# Substitutions in a minibinder directed at RidA

The target was the enamine deaminase RidA from Sphingomonadales.

Target sequence: MRSILCPDATPPHGHYAHAVVHGGVVYLSGILGNGAGVEGAPPPPVDAQAAYCLDQIAHILAASGSALDHVLKLSVHVADLADWPRIDALCRDRFGAHRPARIVVPCGGGLRLGSRIEMDAIAACIAPPMLLEK

Starting binder sequence: RRLSWGQRLNLLARQARDPRLSPEERERAKQAFARLFVDVFARVVDDDEWMIATIAAAHGVSREEGEAAFDRELAEWKRRTGIRRKRNRRR

The two are predicted to dock like this:
């Protein structure tokens, strides 16, 4: 079992890793969408927040020996379910032909730090070519 | 290993406002921030006021100066990509 702390990603604000890798599977911590913001600017809209979450997931997966096209399960937590069509469009753009299993959870009590969206993922590690033929 | 665009945007915003850098280095960082910010968000975000305010905050300048930077980069982005984008789209 390996804990992943990606040096080029935003450091965790607590007692957790960016991801844990075990048994050829990557388990990502949640990414809060407020990270799309710039200090002193207005809060980012949900589109920017979703794009940020997907970018960070892709980056952490790369550091973990995986990629977006190896995502098995995507979990999307939203503050307002009305935002889902816009979030879904961004997912289609970033995942392309790949279709991960997915859940969307409306969070009536809000998300941490004023975020409109939080995402996590479970992904398969990219296997060496010879292992793929098992 | 390459930085994500989110990490690059944060780095460039810090550089754009860093008094320890030369005026030329800060100006390069401002231009790089605005270019990357528009490259990342122009296709996916249609909130022009948020984009303008964010550039202004990152540069440490007025809204008017941020709007001028946004308009320059958006025009260049449209030319580069051929993508049409409405300036006043609300939803």
């Amino acid at each position: 079992m390996r804990s992943i702390l990606c040096p080029d990603a935003t450091p965790p604000h607590g007692h957790y890793a960016h991801a844990v890798v075990h048994g050829g599977v990557v388990y990502l911590s949640g990414i809060l969408g407020n990270g799309a913001g710039v200090e002193g600017a207005p809060p980012p809209p949900v589109d920017a927040q979703a794009a940020y979450c997907l970018d960070q997931i892709a980056h952490i997966l790369a550091a973990s020996g995986s990629a977006l096209d190896h995502v098995l399960k995507l979990s999307v937590h939203v503050a307002d379910l009305a935002d889902w069509p816009r979030i879904d469009a961004l997912c289609r753009d970033r995942f392309g032909a790949h279709r991960p299993a997915r859940i969307v959870v409306p969070c009536g009590g809000g998300l941490r730090l004023g975020s409109r969206i939080e995402m996590d993922a479970i992904a398969a590690c990219i296997a060496p070519p010879m292992l793929l033929e098992k | 290993r390459r930085l994500s665009w989110g990490q690059r945007l944060n780095l460039l915003a810090r550089q754009a406002r860093d008094p320890r850098l030369s005026p030329e280095e800060r100006e390069r960082a401002k231009q790089a921030f605005a270019r990357l910010f528009v490259d990342v968000f122009a296709r996916v975000v249609d909130d022009d006021e948020w984009m303008i305010a964010t550039i202004a905050a990152a540069h440490g300048v007025s809204r008017e100066e941020g709007e001028a930077a946004f308009d320059r980069e958006l025009a260049e982005w449209k030319r580069r990509t051929g993508i049409r984008r409405k300036r006043n789209r609300r939803r």

All structures and effects on binding described here were computed, and none has been tested by experiment.

## The binder's central loop and N-terminal region

The binder substitution Arg43Gly was predicted to be tolerated, with no clear change from the starting design. Arg43, in the central loop between helices 2 and 3, had formed a salt bridge with target Asp93, whereas glycine made no stable contact. Several contacts near the binder's N-terminus also rearranged. The salt bridge appeared dispensable, but its removal brought no gain, so the starting design remained the template, the best design so far and the basis for the next mutant.

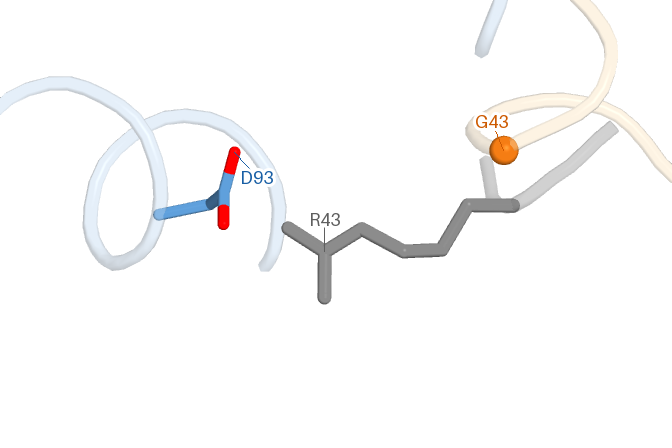
Arg43Gly beside target Asp93, with the old side chain in gray, the new residue in orange and the target in blue. These views use one predicted model apiece and draw its polar contacts as dashes; the discussion ignores those that don't recur across predictions.

With Asp46Ser/Asp47Pro, the modelled interface deteriorated. Binder Asp46 had formed a salt bridge with target Arg86, while serine only grazed target Asp47. Proline lost the marginal contact between binder Asp47 and target Pro45, and neighbouring binder Val45 no longer rested against target Asp47. The lost charge pair or a loop constrained by proline could have contributed, and neither substitution was kept.

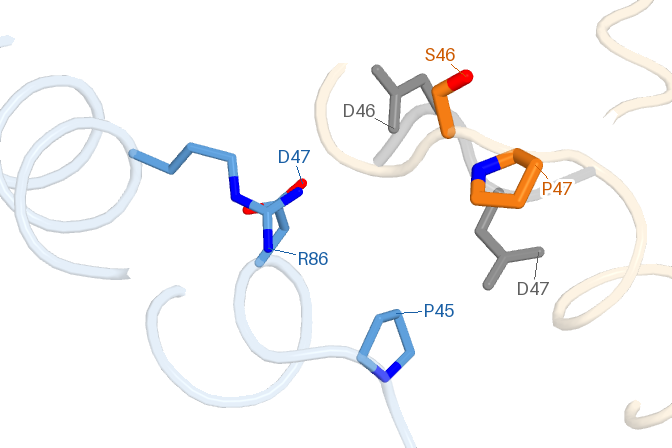
Asp46Ser/Asp47Pro with target Pro45, Asp47 and Arg86.

Arg2Lys/Gln7Glu was predicted to be advantageous and became the template. Lys2, in the N-terminal loop, only brushed target His59, as arginine had. In helix 1, Gln7 had lain against target Asp8 and Ala9 and hydrogen-bonded to His59 and the Asp8 backbone, whereas Glu7 scarcely reached target Asp8 and Gln56. Binder Ser4 and Trp5 also lost contacts, but binder Asn10 and Trp50 gained hydrogen bonds to the backbone of target Gly37 and Pro43, respectively. The local contacts did not explain the gain, and neither substitution could be credited alone.

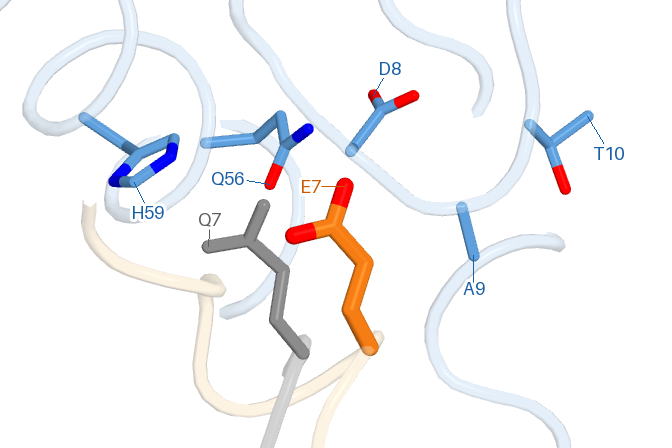
Gln7Glu with target Asp8, Ala9, Thr10, Gln56 and His59.

Val38Ile/Asp46Ala left the modelled interface about as good as that of the new template and was not adopted. Neither residue at binder position 38, in helix 2, steadily engaged the target. Ala46 gave up the salt bridge to target Arg86, but replaced a close approach of like charges at target Asp47 with a hydrogen bond from its own backbone. These effects may have cancelled, which suggested that the lost salt bridge alone did not explain the result of Asp46Ser/Asp47Pro.

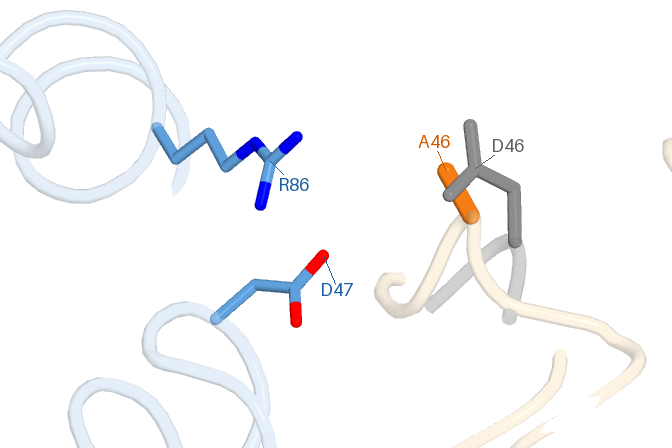
Asp46Ala with target Asp47 and Arg86.

Val45Tyr/Asp47Phe was predicted to be severely damaging, and the mutant could not be placed reliably on the target. In the template, binder Val45 sat against target Asp47 and Ala48, while binder Asp47 lay just within reach of target Pro45. Two aromatic rings may have been too bulky for this part of the loop, although no dependable structure was available to support that inference.

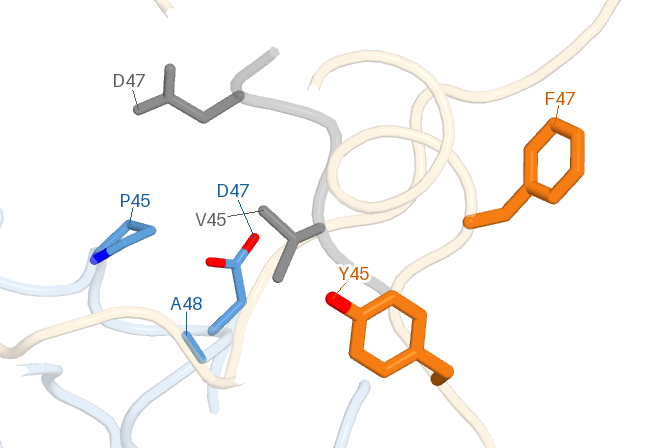
Val45Tyr/Asp47Phe laid onto the template's pose, with target Pro45, Asp47 and Ala48.

## The target's glycine- and proline-rich loop and outlying sites

The mutant Phe33Val/Ala58Ser showed a marked deterioration of the modelled interface. Phe33, in binder helix 2, had packed against target Val38, a contact the shorter valine did not maintain. Position 58, in helix 3, only skimmed the same target residue as either alanine or serine. The hydrogen bonds from binder Asn10 to target Gly37 and from binder Trp50 to target Pro43 also disappeared. Lost hydrophobic packing was a plausible cause, though the two substitutions were not separated.

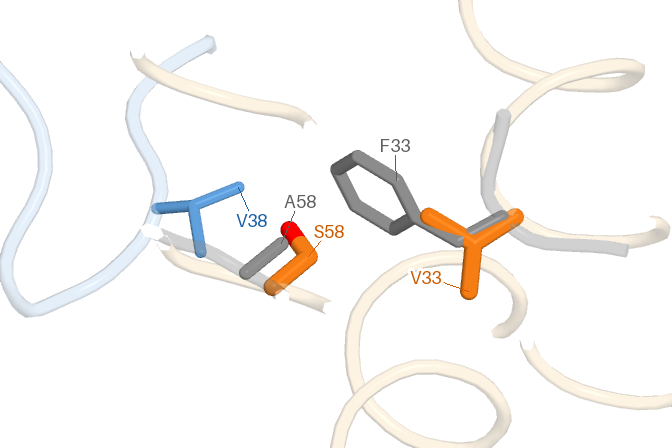
Phe33Val/Ala58Ser around target Val38.

Phe33Pro, made alone, was predicted to be strongly damaging. The contact with target Val38 vanished and the binder shifted on the target. Binder Phe41 gained packing against target Ala51, but binder Trp5 and Asn10 lost their hydrogen bonds to target Asp55 and Gly37. Position 33 thus mattered in its own right, although proline may have disturbed the helix as well as removing the ring.

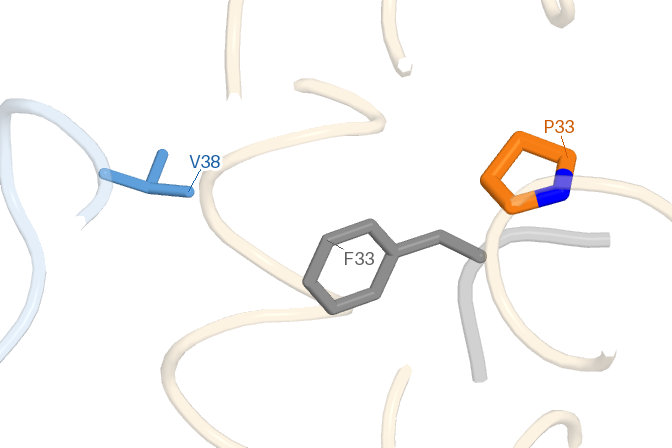
Phe33Pro with target Val38.

Arg84Thr was predicted to be neutral, and the template was retained. Neither side chain made a lasting target contact from this loop near the binder's C-terminus, which probably explained why a change in both size and charge had so little effect.

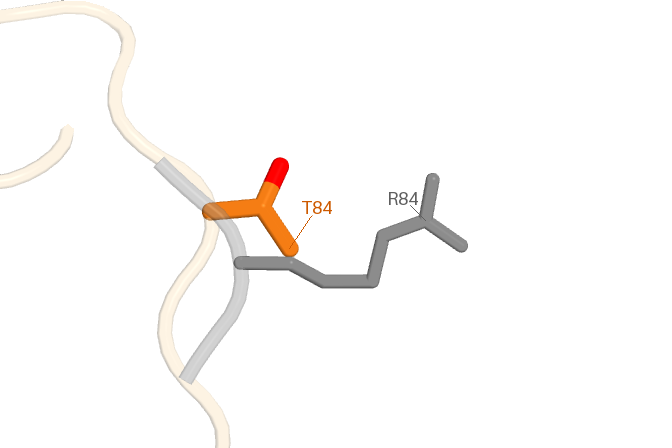
Arg84Thr, with no target residue near enough to be drawn.

With Asn10Gln/Trp50Leu, the modelled interface deteriorated sharply, and no trustworthy binding arrangement emerged. Asn10, in helix 1, had hydrogen-bonded to the backbone of target Gly37. Trp50, in helix 3, had covered target Pro42, Pro44, Pro45 and Ala48 and hydrogen-bonded to the backbone at Pro42 and Pro43. An indole suits such a surface because it can stack against proline rings and donate a hydrogen bond, whereas leucine offers only a smaller aliphatic group. Loss of the indole was a likely contributor, but its effect was not isolated.

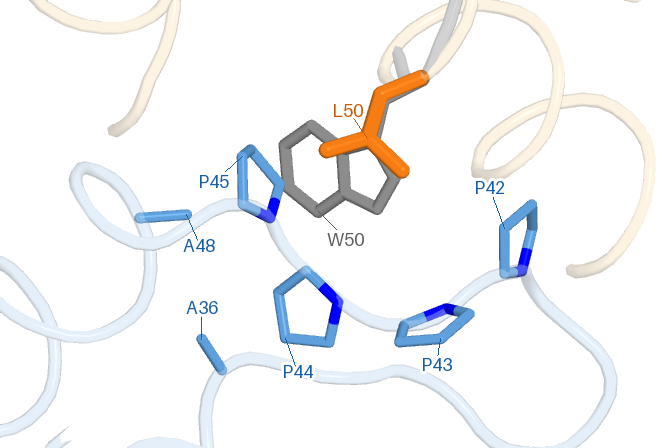
Trp50Leu laid onto the template's pose, with target Ala36, Pro42 to Pro45 and Ala48.

Val44Asn, in the central loop, was predicted to be damaging. Asparagine preserved valine's contact with target Leu90 and added hydrogen bonds to target Asp93 and Arg94, while binder Arg43 no longer lay close to the like charge of Arg94. These apparently favourable changes did not account for the outcome. Possibly the cost of stripping water from an amide beside a leucine outweighed the new bonds.

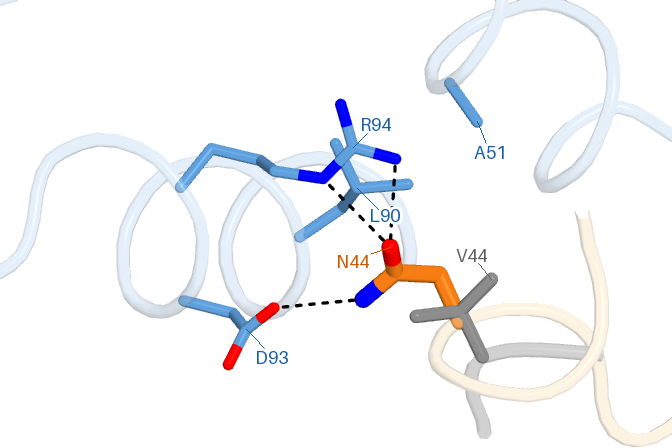
Val44Asn with target Ala51, Leu90, Asp93 and Arg94.

Asn10Trp caused the modelled interface to deteriorate. The hydrogen bond to the backbone of target Gly37 was lost, and the large ring found no steady contact in its place. Binder Trp50 also lost its bond to target Pro43, suggesting that a change at one end of this target loop could affect contacts farther along it.

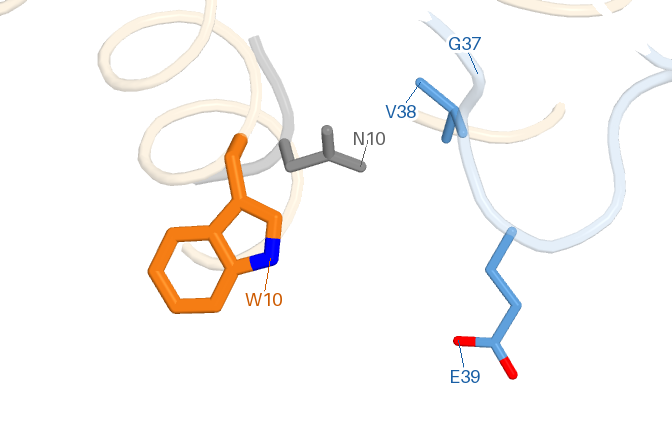
Asn10Trp with target Gly37, Val38 and Glu39.

For Ala13Val/Phe33Leu, the predicted damage was large. Val13, in helix 1, packed against target Val38, which alanine had hardly reached, but Leu33 lost the contact that phenylalanine had made there. The hydrogen bonds to target Gly37 and Pro43 were again absent. The added packing did not rescue the mutant, and all three replacements of Phe33 were consistent with a need for the reach of its ring.

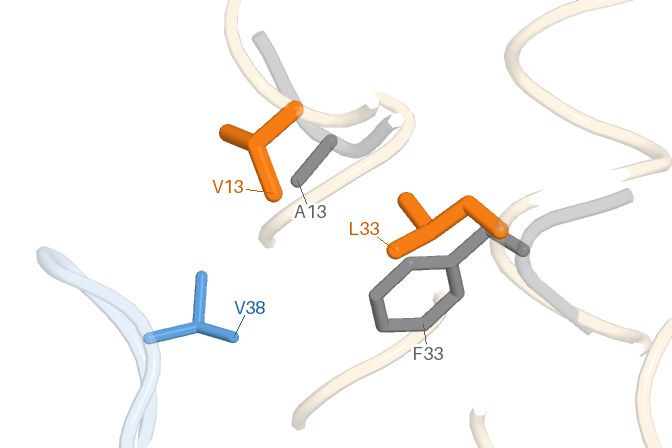
Ala13Val/Phe33Leu around target Val38.

Asn10Asp was predicted to be damaging. Aspartate made no stable target contact, and the bonds to the backbone of target Gly37 and, from binder Trp50, Pro43 were lost. Although similar to asparagine in size, aspartate cannot donate a side-chain hydrogen bond to a backbone carbonyl. Together with Asn10Trp, this suggested that a small, neutral amide suited the site in this template.

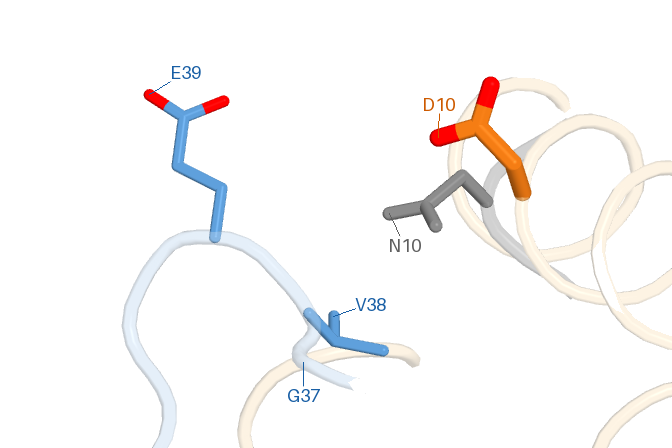
Asn10Asp with target Gly37, Val38 and Glu39.

## The target helix bearing Tyr52 and Asp55

The modelled interface deteriorated greatly with Gly6Phe/Phe41Tyr. Phe6, in helix 1, packed against target Tyr52, which glycine had only grazed, and Tyr41, in helix 2, preserved the contact with target Ala48. Binder Ala57 gained packing against target Gly40, but the hydrogen bonds to target Gly37 and Pro43 were lost. Either the added ring or the new hydroxyl might have disturbed the fit.

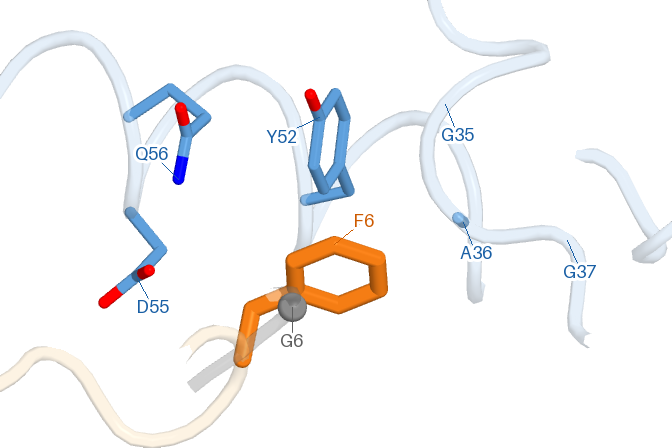
Gly6Phe with target Gly35 to Gly37, Tyr52, Asp55 and Gln56.

Ser4Phe improved the modelled interface and was carried into the template. In the N-terminal loop, serine had hydrogen-bonded to target Gln56 and rested against His59. Phenylalanine spread across target Tyr52, Asp55, Gln56 and His59, and its backbone hydrogen-bonded to that of target Asp8. Binder Glu7 also gained packing against target Thr10. Broader coverage of the helix probably outweighed the lost serine bond. The bond from binder Asn10 to target Gly37 disappeared here too, so it was not essential in every setting.

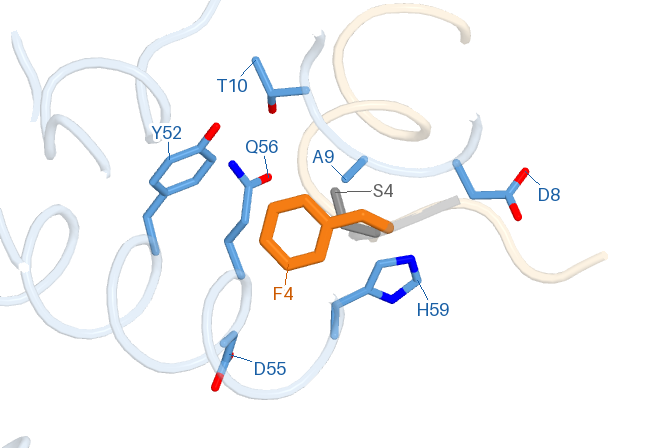
Ser4Phe with target Asp8 to Thr10, Tyr52, Asp55, Gln56 and His59.

Arg1Lys/Trp5Arg was predicted to be highly damaging relative to this template. At the N-terminus, Arg1 had packed against target Pro7 and Asp8 and formed a salt bridge with the latter, whereas lysine made only glancing contact with Asp8. Trp5, in helix 1, had lain against target Tyr52 and Asp55 and hydrogen-bonded to Asp55. Arg5 formed a salt bridge with that aspartate, but lost the packing and brought a positive charge near target Arg94. The new charge pair apparently could not offset the combined losses.

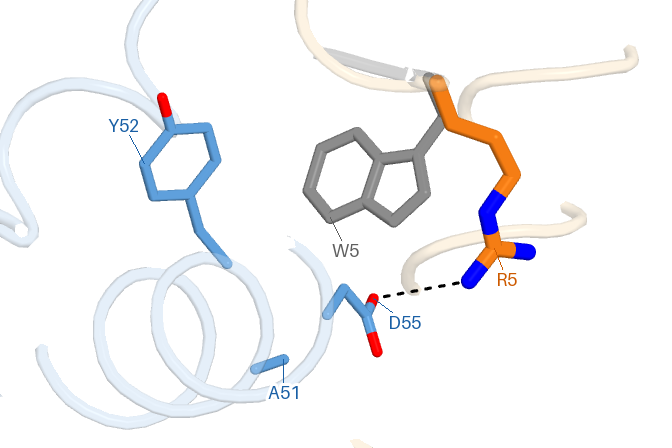
Trp5Arg with target Ala51, Tyr52 and Asp55.

## The interface as a whole

The best design carried Arg2Lys/Ser4Phe/Gln7Glu. It was predicted to be far better than the starting design, and its interface was modelled with confidence.

Final binder sequence: RKLFWGERLNLLARQARDPRLSPEERERAKQAFARLFVDVFARVVDDDEWMIATIAAAHGVSREEGEAAFDRELAEWKRRTGIRRKRNRRR

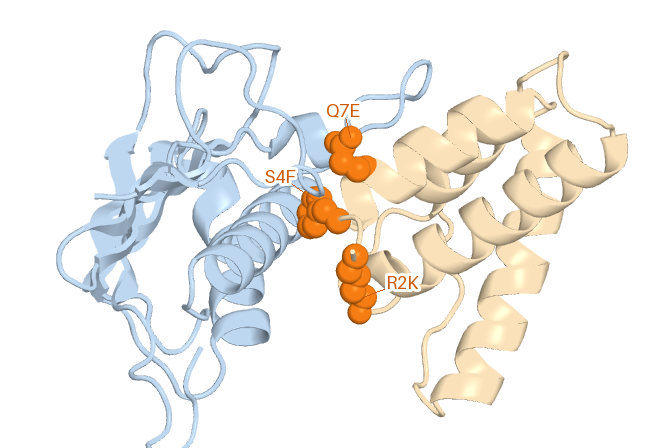
The final complex, with the target in pale blue, the binder in pale orange and the side chains that differ from the start as orange spheres.

The predictions favoured aromatic side chains on two target surfaces. On the helix bearing Tyr52 and Asp55, these were binder Phe4 and Trp5, with binder Arg1, Leu3 and Glu7 engaging the adjacent target segment from Pro7 to Thr10. On the glycine- and proline-rich loop, binder Phe33 met target Val38 and binder Trp50 covered the prolines, supported by the small helix 3 residues Ala53, Thr54 and Ala57. Single substitutions supported the roles of Phe4 and Phe33, whereas the evidence for both tryptophans came from double mutants.

Elsewhere on the binder, the models preferred compact hydrophobic residues at position 44 and, less certainly, 45, and asparagine at position 10, at least before Phe4 was introduced. The salt bridges from positions 43 and 46 appeared optional. The predictions argued against shrinking the aromatic anchors, making position 44 polar, or introducing the tested pairs that put rings or proline into the central loop or extra bulk at positions 6 and 41. Added hydrogen bonds or salt bridges were not enough by themselves, and the favoured design extended its packing while keeping the existing aromatic anchors in place.